Engineer: The target is a VapC family toxin from a type II toxin-antitoxin system of an unclassified Azospirillum: MTCVIDASVALKWFVDEEGSLRARSLVASGMDLIAPDLVVAEVCNAAWRLVRVNVLPEGEEVRIANRIGLAFSRLWPLDGLAPLAVSMARELGHPIYDCFYLALAEREMCRVATADLRFIERVAGSPWQDRIVHLEAFPA

The starting design is a 69-residue minibinder: MDKFKRRVKFLLENPNITREEARKLVEAFLKLAKDDPKKEKIVLEIVKDKLGGISEEEFKKIIEEVKKQ

Predicted starting complex, target first:
Amino acid sequence: MTCVIDASVALKWFVDEEGSLRARSLVASGMDLIAPDLVVAEVCNAAWRLVRVNVLPEGEEVRIANRIGLAFSRLWPLDGLAPLAVSMARELGHPIYDCFYLALAEREMCRVATADLRFIERVAGSPWQDRIVHLEAFPA
Amino acid sequence: MDKFKRRVKFLLENPNITREEARKLVEAFLKLAKDDPKKEKIVLEIVKDKLGGISEEEFKKIIEEVKKQ
């Protein structure tokens, strides 16, 4: 079984916050975890910001950068996803970065696991409403 | 095998993991191992390094509990 992981869930692997135990359980679940390679940029940027505001210790952003790819069965290049991601962004009126995750889920006939309720709400009622699911739907 | 070992190390080499969380993750990985002795050995070796030397007897008990579900 395959699942697309967005940056909101992947960041929880490295920080102790709500949903972190559930996000880590996904890694031990036996599912194939995939994402657009954009996830690396997003997680690294989030980690860098958290260090700047003293939520994470100095150096942790480097450790995260070295480890983020290890949890994934595959990271997909953005180039092949871009036409569908743009089409989705136009229909949803939603920022294109999130739509790359949704495009991968559509292409791979699976779902995005996300902790971002606004993303879920934007996709609701669209043709892709069944391609996204909140992290809380997975067992801890 | 490379993917399995990588995921075990990824989760259990977290410096902030509690002993209780580590035990739950070990149980999940042992379920995933499906009685493969090579995979079980990988989990044991990493646990010994991270949890302060769980004994082979304690590990065998965890394996038996997992098999019972």
């Amino acid at each position: 079984m395959t699942c697309v992981i967005d940056a909101s869930v992947a960041l929880k692997w490295f920080v102790d916050e709500e949903g972190s135990l559930r996000a880590r359980s996904l890694v031990a679940s036996g599912m194939d975890l995939i994402a657009p390679d954009l996830v690396v940029a997003e997680v690294c940027n989030a980690a860098w910001r958290l260090v700047r505001v003293n939520v994470l210790p100095e150096g942790e952003e480097v450790r995260i950068a070295n480890r983020i790819g290890l949890a994934f069965s595959r990271l997909w290049p953005l180039d092949g996803l871009a036409p569908l991601a743009v089409s989705m962004a136009r229909e949803l009126g939603h920022p294109i970065y999130d739509c790359f995750y949704l495009a991968l889920a559509e292409r791979e006939m699976c779902r995005v696991a996300t902790a971002d309720l606004r993303f879920i709400e934007r996709v609701a009622g669209s043709p892709w409403q069944d391609r996204i699911v909140h992290l809380e739907a997975f067992p801890a | 095998m490379d993917k399995f070992k990588r995921r075990v190390k990824f989760l259990l080499e977290n410096p902030n993991i509690t002993r209780e969380e580590a035990r739950k993750l070990v149980e999940a990985f042992l379920k995933l191992a499906k009685d493969d002795p090579k995979k079980e050995k990988i989990v044991l070796e990493i646990v010994k390094d991270k949890l302060g030397g769980i004994s082979e007897e304690e590990f065998k008990k965890i394996i038996e509990e997992v098999k019972k579900q």

Where do they meet?

Analyst: The binder's first helix lies across a hydrophobic patch formed by target Trp13, Phe14, Val27, Leu70 and Ala71, bordered by target Arg24, Arg63 and Arg67. Its second helix reaches target Leu21, Arg24, Ala28 and Gly30. All structures and outcomes here are model predictions, so experiments might show something different.

Engineer: The first candidate changes binder Phe10 to Tyr and Leu11 to Glu, both in the first helix. Phe10 touches target Trp13, Phe14, Val27, Arg67 and Ala71, while Leu11 touches target Arg24, Val27 and Ala28. Is affinity expected to increase?

Analyst: No, a large decrease is expected, and the binder cannot be placed reliably. Burying polar groups against this patch is probably costly, though neither mutation can be blamed separately. The starting design remains the reference, our best so far.

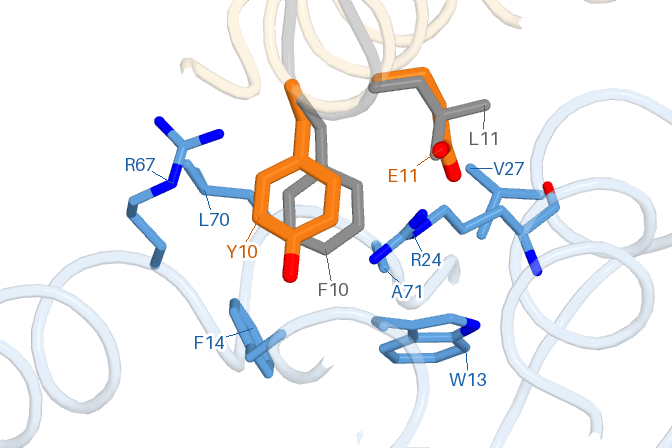
Phe10 to Tyr and Leu11 to Glu, overlaid on the earlier pose near target Trp13, Phe14 and Val27, with old side chains gray, new ones orange and target residues blue. Dashes in these pictures mark polar contacts in a single prediction; the description keeps to bonds found in a majority of the models.

Engineer: Next come Arg7 to Lys and Phe10 to Leu. Phe10 occupies that patch, while Arg7 touches target Val27 and hydrogen-bonds to target Ser73 and the Val27 and Met31 backbones. Will the target be bound less tightly?

Analyst: No, it is predicted to be bound far more tightly, and this becomes the reference. Lys7 keeps the Val27 packing and Met31 bond. Leu10 retains the ring's packing partners and adds target Leu70, while binder Arg6 gains a hydrogen bond to the target's Phe72 backbone. Leucine may fit the patch more comfortably, but the gain belongs to the pair.

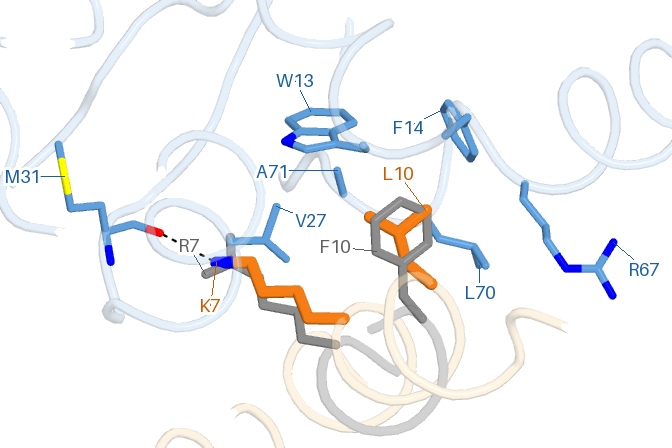
Phe10 to Leu and Arg7 to Lys, with target Trp13, Phe14, Val27, Met31 and Leu70.

Engineer: Binder Lys3 forms a salt bridge with target Asp32, and Asn16, in the loop after the first helix, has no steady contact. Would Lys3 to Leu with Asn16 to Ala mature affinity?

Analyst: Yes, predicted affinity improves, and both carry forward. Leu3 rests against target Ser73, while Ala16 only grazes target Phe14 and Arg24. Binder Lys7, Asn14 and Ile17 gain contacts with target Ala71, Trp13 and Arg24, respectively, so better seating may outweigh the lost salt bridge.

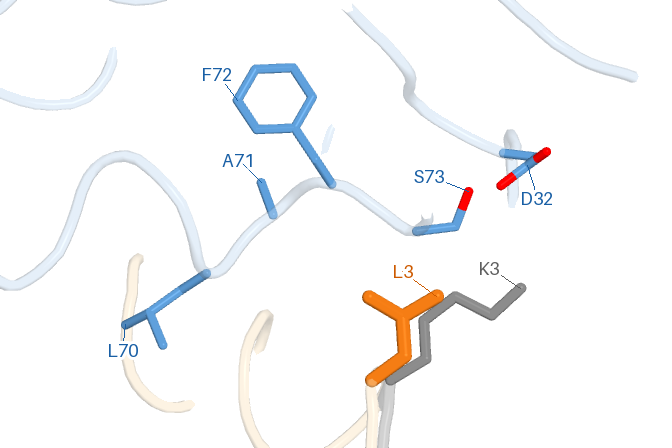
Lys3 to Leu, with target Asp32 and Ser73.

Engineer: In the binder's second helix, Glu21 lies against target Leu21 and Arg24, forming a salt bridge with the latter. Does Glu21 to Gln enhance affinity over the reference?

Analyst: No, computed affinity is diminished. Gln21 keeps the Leu21 contact but loses Arg24. Since glutamine is similar in size but neutral, the missing charge is the likely cause.

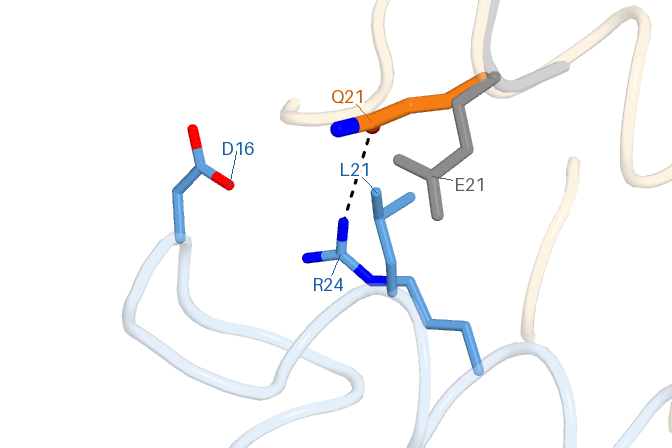
Glu21 to Gln, with target Leu21 and Arg24.

Engineer: Binder Ile17, in the loop, also leans on target Arg24. Where does Ile17 to Val land relative to the reference?

Analyst: Above it in the predictions, so Val17 is kept. It still touches Arg24, and the contacts do not explain the gain.

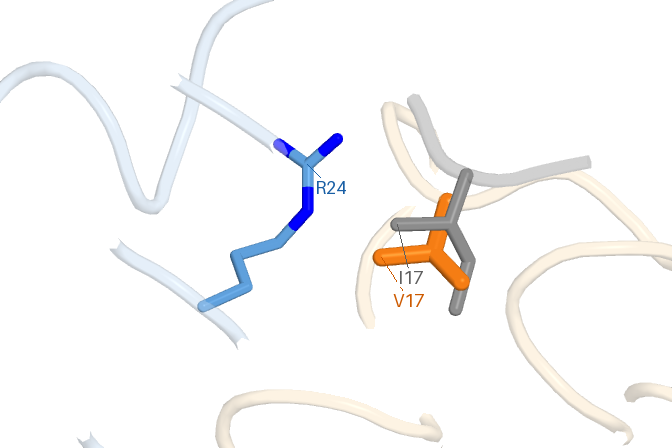
Ile17 to Val, with target Arg24.

Engineer: Binder Leu11 now rests on target Arg24 and Val27. Is Leu11 to Pro expected to increase affinity?

Analyst: No, a large decrease is expected, with no dependable binding position. Proline lacks the backbone hydrogen a helix needs, so it probably distorts this one.

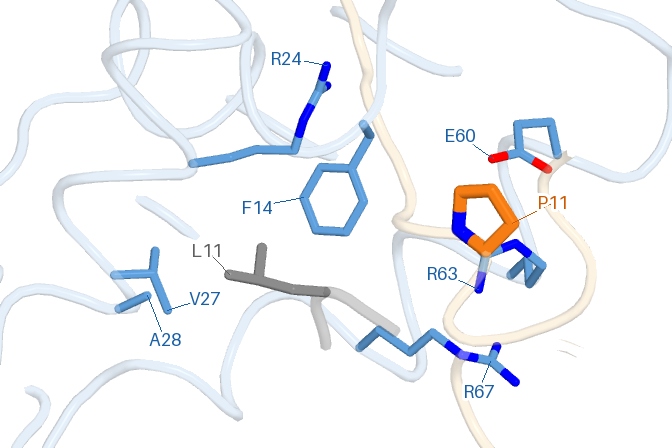
Leu11 to Pro, overlaid on the earlier pose near target Arg24, Val27 and Ala28.

Engineer: Take Leu11 to Val at that same spot, plus Glu45 to Asp in the third helix, where there is no steady target contact. Will binding be less tight?

Analyst: Yes, it is modelled as less tight. Val11 keeps leucine's partners, and Asp45 makes no lasting contact. Binder Leu25 gains packing, but binder Glu21 stops packing against target Arg24 and nears the similarly charged target Asp16, while binder Leu32 loses target Ala28 and Ser29. The shorter valine may shift how the second helix sits.

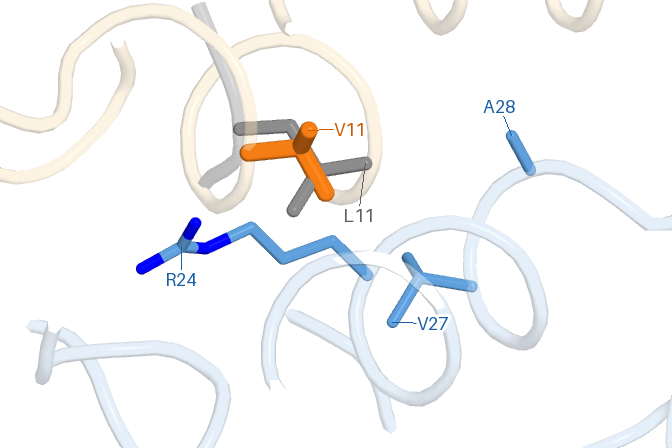
Leu11 to Val, with target Arg24, Val27 and Ala28.

Engineer: Binder Arg6 touches target Leu70 and hydrogen-bonds to the Leu70 and Phe72 backbones. Binder Asn14 bonds to the target's Trp13 backbone. Would Arg6 to Trp with Asn14 to Asp count as affinity-maturing?

Analyst: No, it erodes predicted affinity. Trp6 still touches Leu70, and Asp14 forms a salt bridge with target Arg63, but those backbone bonds disappear. Their loss may explain the decline, along with repulsion between Asp14 and nearby target Glu60.

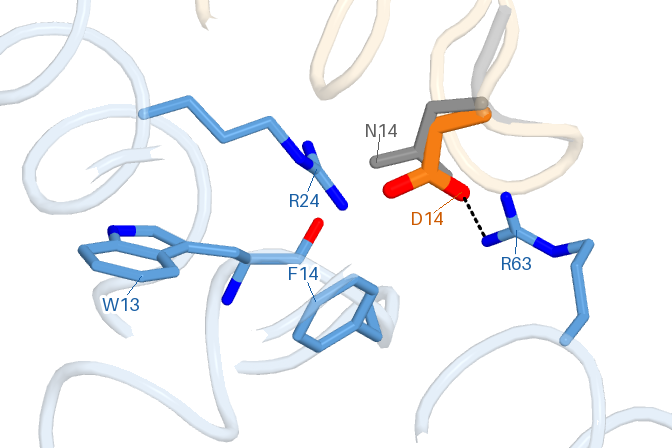
Asn14 to Asp, with target Trp13 and Arg63.

Engineer: Now Leu11 to Val, beside target Arg24 and Val27, comes with Leu51 to His, at a third-helix position without steady target contact. Is affinity enhanced?

Analyst: No, it is predicted to diminish. His51 does not engage the target, and the second-helix contacts shift just as in the other Val11 candidate. That repetition points toward valine, although it never appears alone.

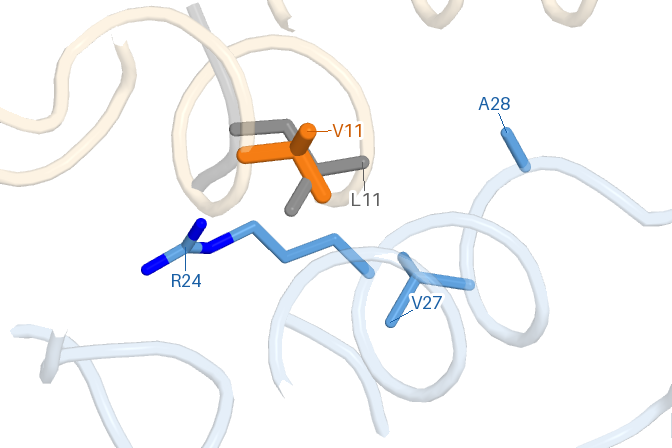
Leu11 to Val, with target Arg24, Val27 and Ala28.

Engineer: Binder Arg6 bonds to the target's Leu70 and Phe72 backbones, and binder Lys7 to its Met31 backbone while touching its Val27 and Ala71. Where does Arg6 to Val with Lys7 to Tyr land?

Analyst: Far below the reference in the predictions, with no trustworthy placement. Valine cannot donate side-chain hydrogen bonds, and tyrosine may be too bulky here; either could contribute.

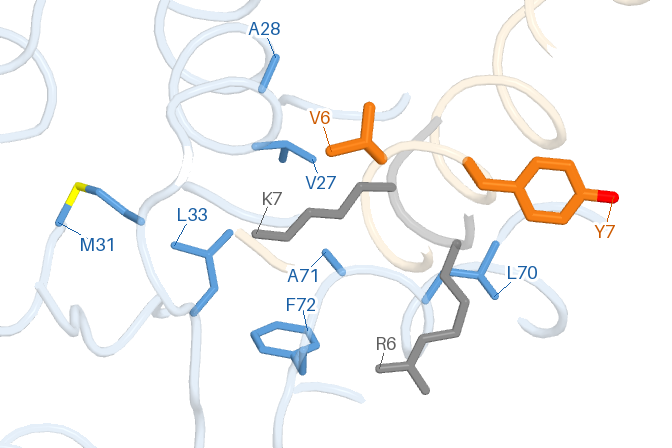
Lys7 to Tyr and Arg6 to Val, overlaid on the earlier pose near target Met31, Leu70 and Phe72.

Engineer: Binder Ala16 now touches target Val15, and binder Ala28, in the second helix, just brushes the target's own Ala28. Are Ala16 to Leu and Ala28 to Leu expected to increase affinity?

Analyst: No, essentially no change is expected, so the reference stands. Leu16 reaches target Val15 and Asp16, and Leu28 settles against target Ala28, but binder Glu21 loses its packing against target Arg24. The gains and loss may cancel.

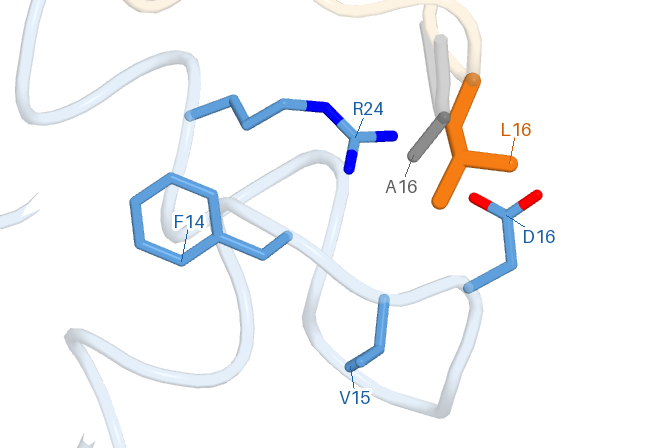
Ala16 to Leu, with target Val15 and Asp16.

Engineer: Consider Lys7 to His and Ala16 to Asn, replacing the partners of target Met31 and Val15. Will the target be held less tightly?

Analyst: Yes, according to the predictions. His7 hydrogen-bonds to the target's Val27 and Ala71 backbones instead of Met31, and Asn16 bonds to its Phe14 backbone. Binder Glu13 gains a salt bridge with target Arg67, but binder Leu10, Glu21 and Leu32 each lose some packing. The added polar contacts apparently do not compensate.

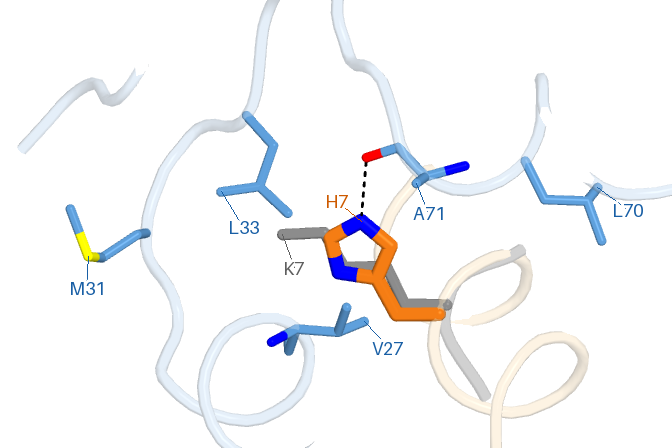
Lys7 to His, with target Val27, Met31 and Ala71.

Engineer: Binder Asn14 bonds to target Trp13, and binder Val17 touches target Arg24. Would Asn14 to Asp with Val17 to Ile mature affinity?

Analyst: No, computed affinity erodes. Asp14 again trades the backbone bond for a salt bridge with target Arg63. Ile17 has no steady contact, and binder Pro15 and Ala16 lose target Arg63 and Val15. The loop seems to loosen, but undoing the favorable Val17 mutation means aspartate cannot take all the blame.

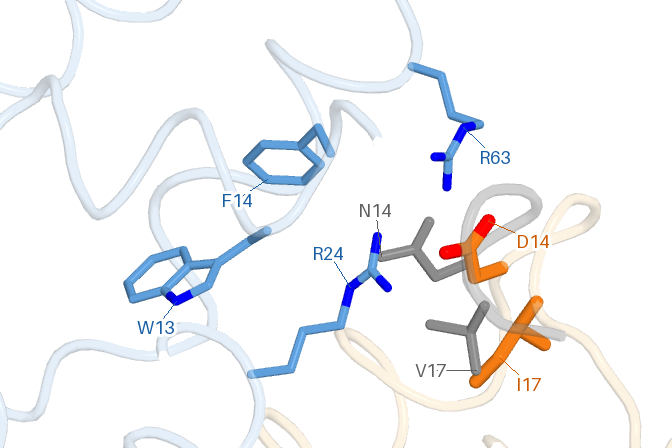
Asn14 to Asp and Val17 to Ile, with target Trp13, Arg24 and Arg63.

Engineer: Arg6 to Glu and Lys7 to Gln replace the donors to the target's Leu70, Phe72 and Met31 backbones. Does this candidate show enhanced affinity?

Analyst: No, modelled affinity is diminished. Glu6 still touches target Leu70, and Gln7 touches target Val27 and bonds to its Ala71 backbone, but the original bonds vanish. Binder Leu10 also loses target Arg67 and Leu70, and binder Lys9 nears the positive Arg67. These costs probably outweigh a new bridge from binder Glu13 to that arginine.

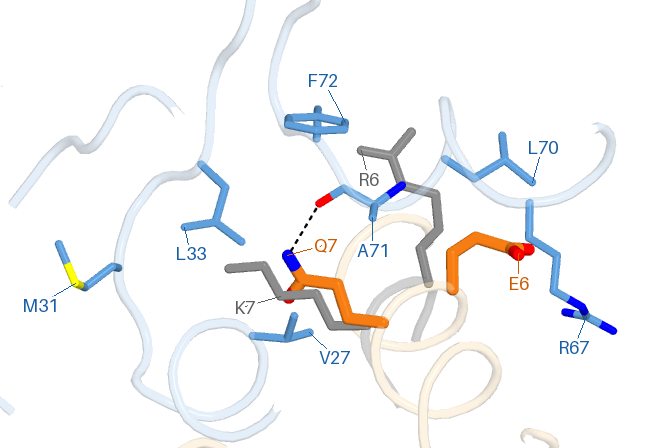
Lys7 to Gln and Arg6 to Glu, with target Met31, Leu70, Ala71 and Phe72.

Engineer: Where does Asn14 to Phe with Ala16 to Gln land, given that the old residues engage target Trp13 and Val15?

Analyst: It is predicted far below the reference. Binder Phe14 touches target Phe14, Glu60 and Arg67, while Gln16 merely skims the surface. The Trp13 bond and Val15 packing are gone, and binder Pro15 loses target Arg63, suggesting that the larger residues unseat the loop.

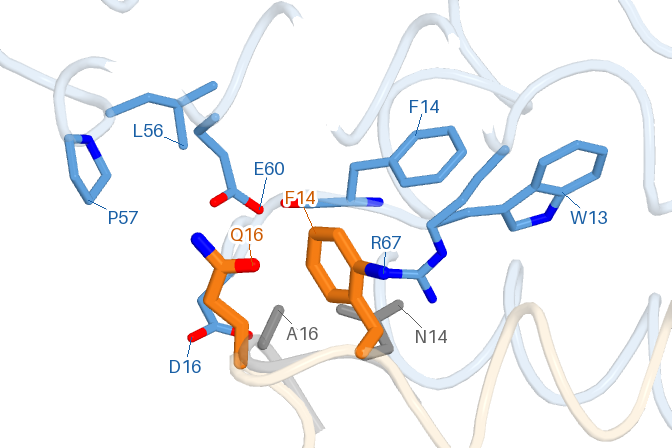
Asn14 to Phe and Ala16 to Gln, with target Trp13, Phe14, Glu60 and Arg67.

Engineer: Binder Leu3 rests against target Ser73. Is Leu3 to Phe expected to increase affinity?

Analyst: No, a decrease is expected. Phe3 reaches target Ala71 and Phe72 as well as Ser73, but binder Lys7 loses Ala71. The ring may crowd its neighbor.

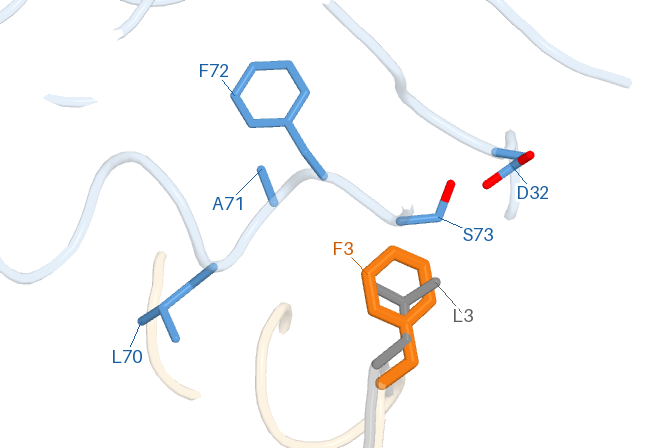
Leu3 to Phe, with target Ala71, Phe72 and Ser73.

Engineer: Which design comes out best overall?

Analyst: The one carrying Lys3 to Leu, Arg7 to Lys, Phe10 to Leu, Asn16 to Ala and Ile17 to Val. It is predicted to be far better than the start, with a confidently modelled interface: MDLFKRKVKLLLENPAVTREEARKLVEAFLKLAKDDPKKEKIVLEIVKDKLGGISEEEFKKIIEEVKKQ

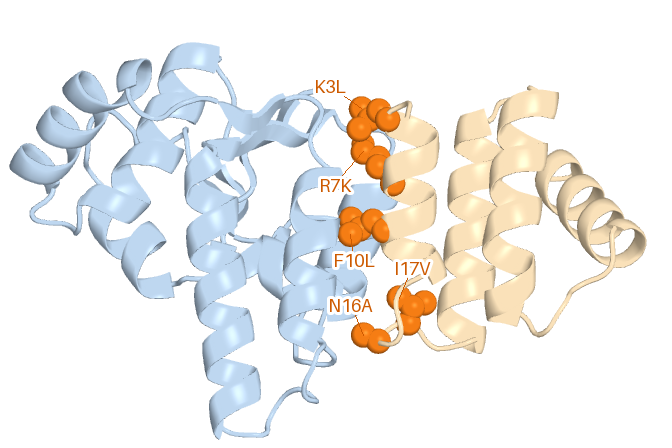
The whole final complex, with the target pale blue, the binder pale orange and side chains that differ from the start as orange spheres.

Engineer: What does this target want from a binder?

Analyst: The predictions favor leucines at binder positions 10 and 11 over the hydrophobic patch, with long hydrogen-bond donors, Arg6 and Lys7, reaching the target's backbone. They prefer Leu3 to a larger ring. In the binder's loop, they favor Asn14 bonding to target Trp13, followed by compact Pro15, Ala16 and Val17. In its second helix, they favor negative Glu21 opposite target Arg24, while the unvaried Phe29 and Leu32 supply packing around target Ala28.

Several preferences rest on paired mutations, so individual roles are uncertain. Still, the predictions argue against polar groups on the hydrophobic patch, proline or valine at binder position 11, and giving up the backbone bonds from binder positions 6, 7 and 14 for extra bulk or a new salt bridge.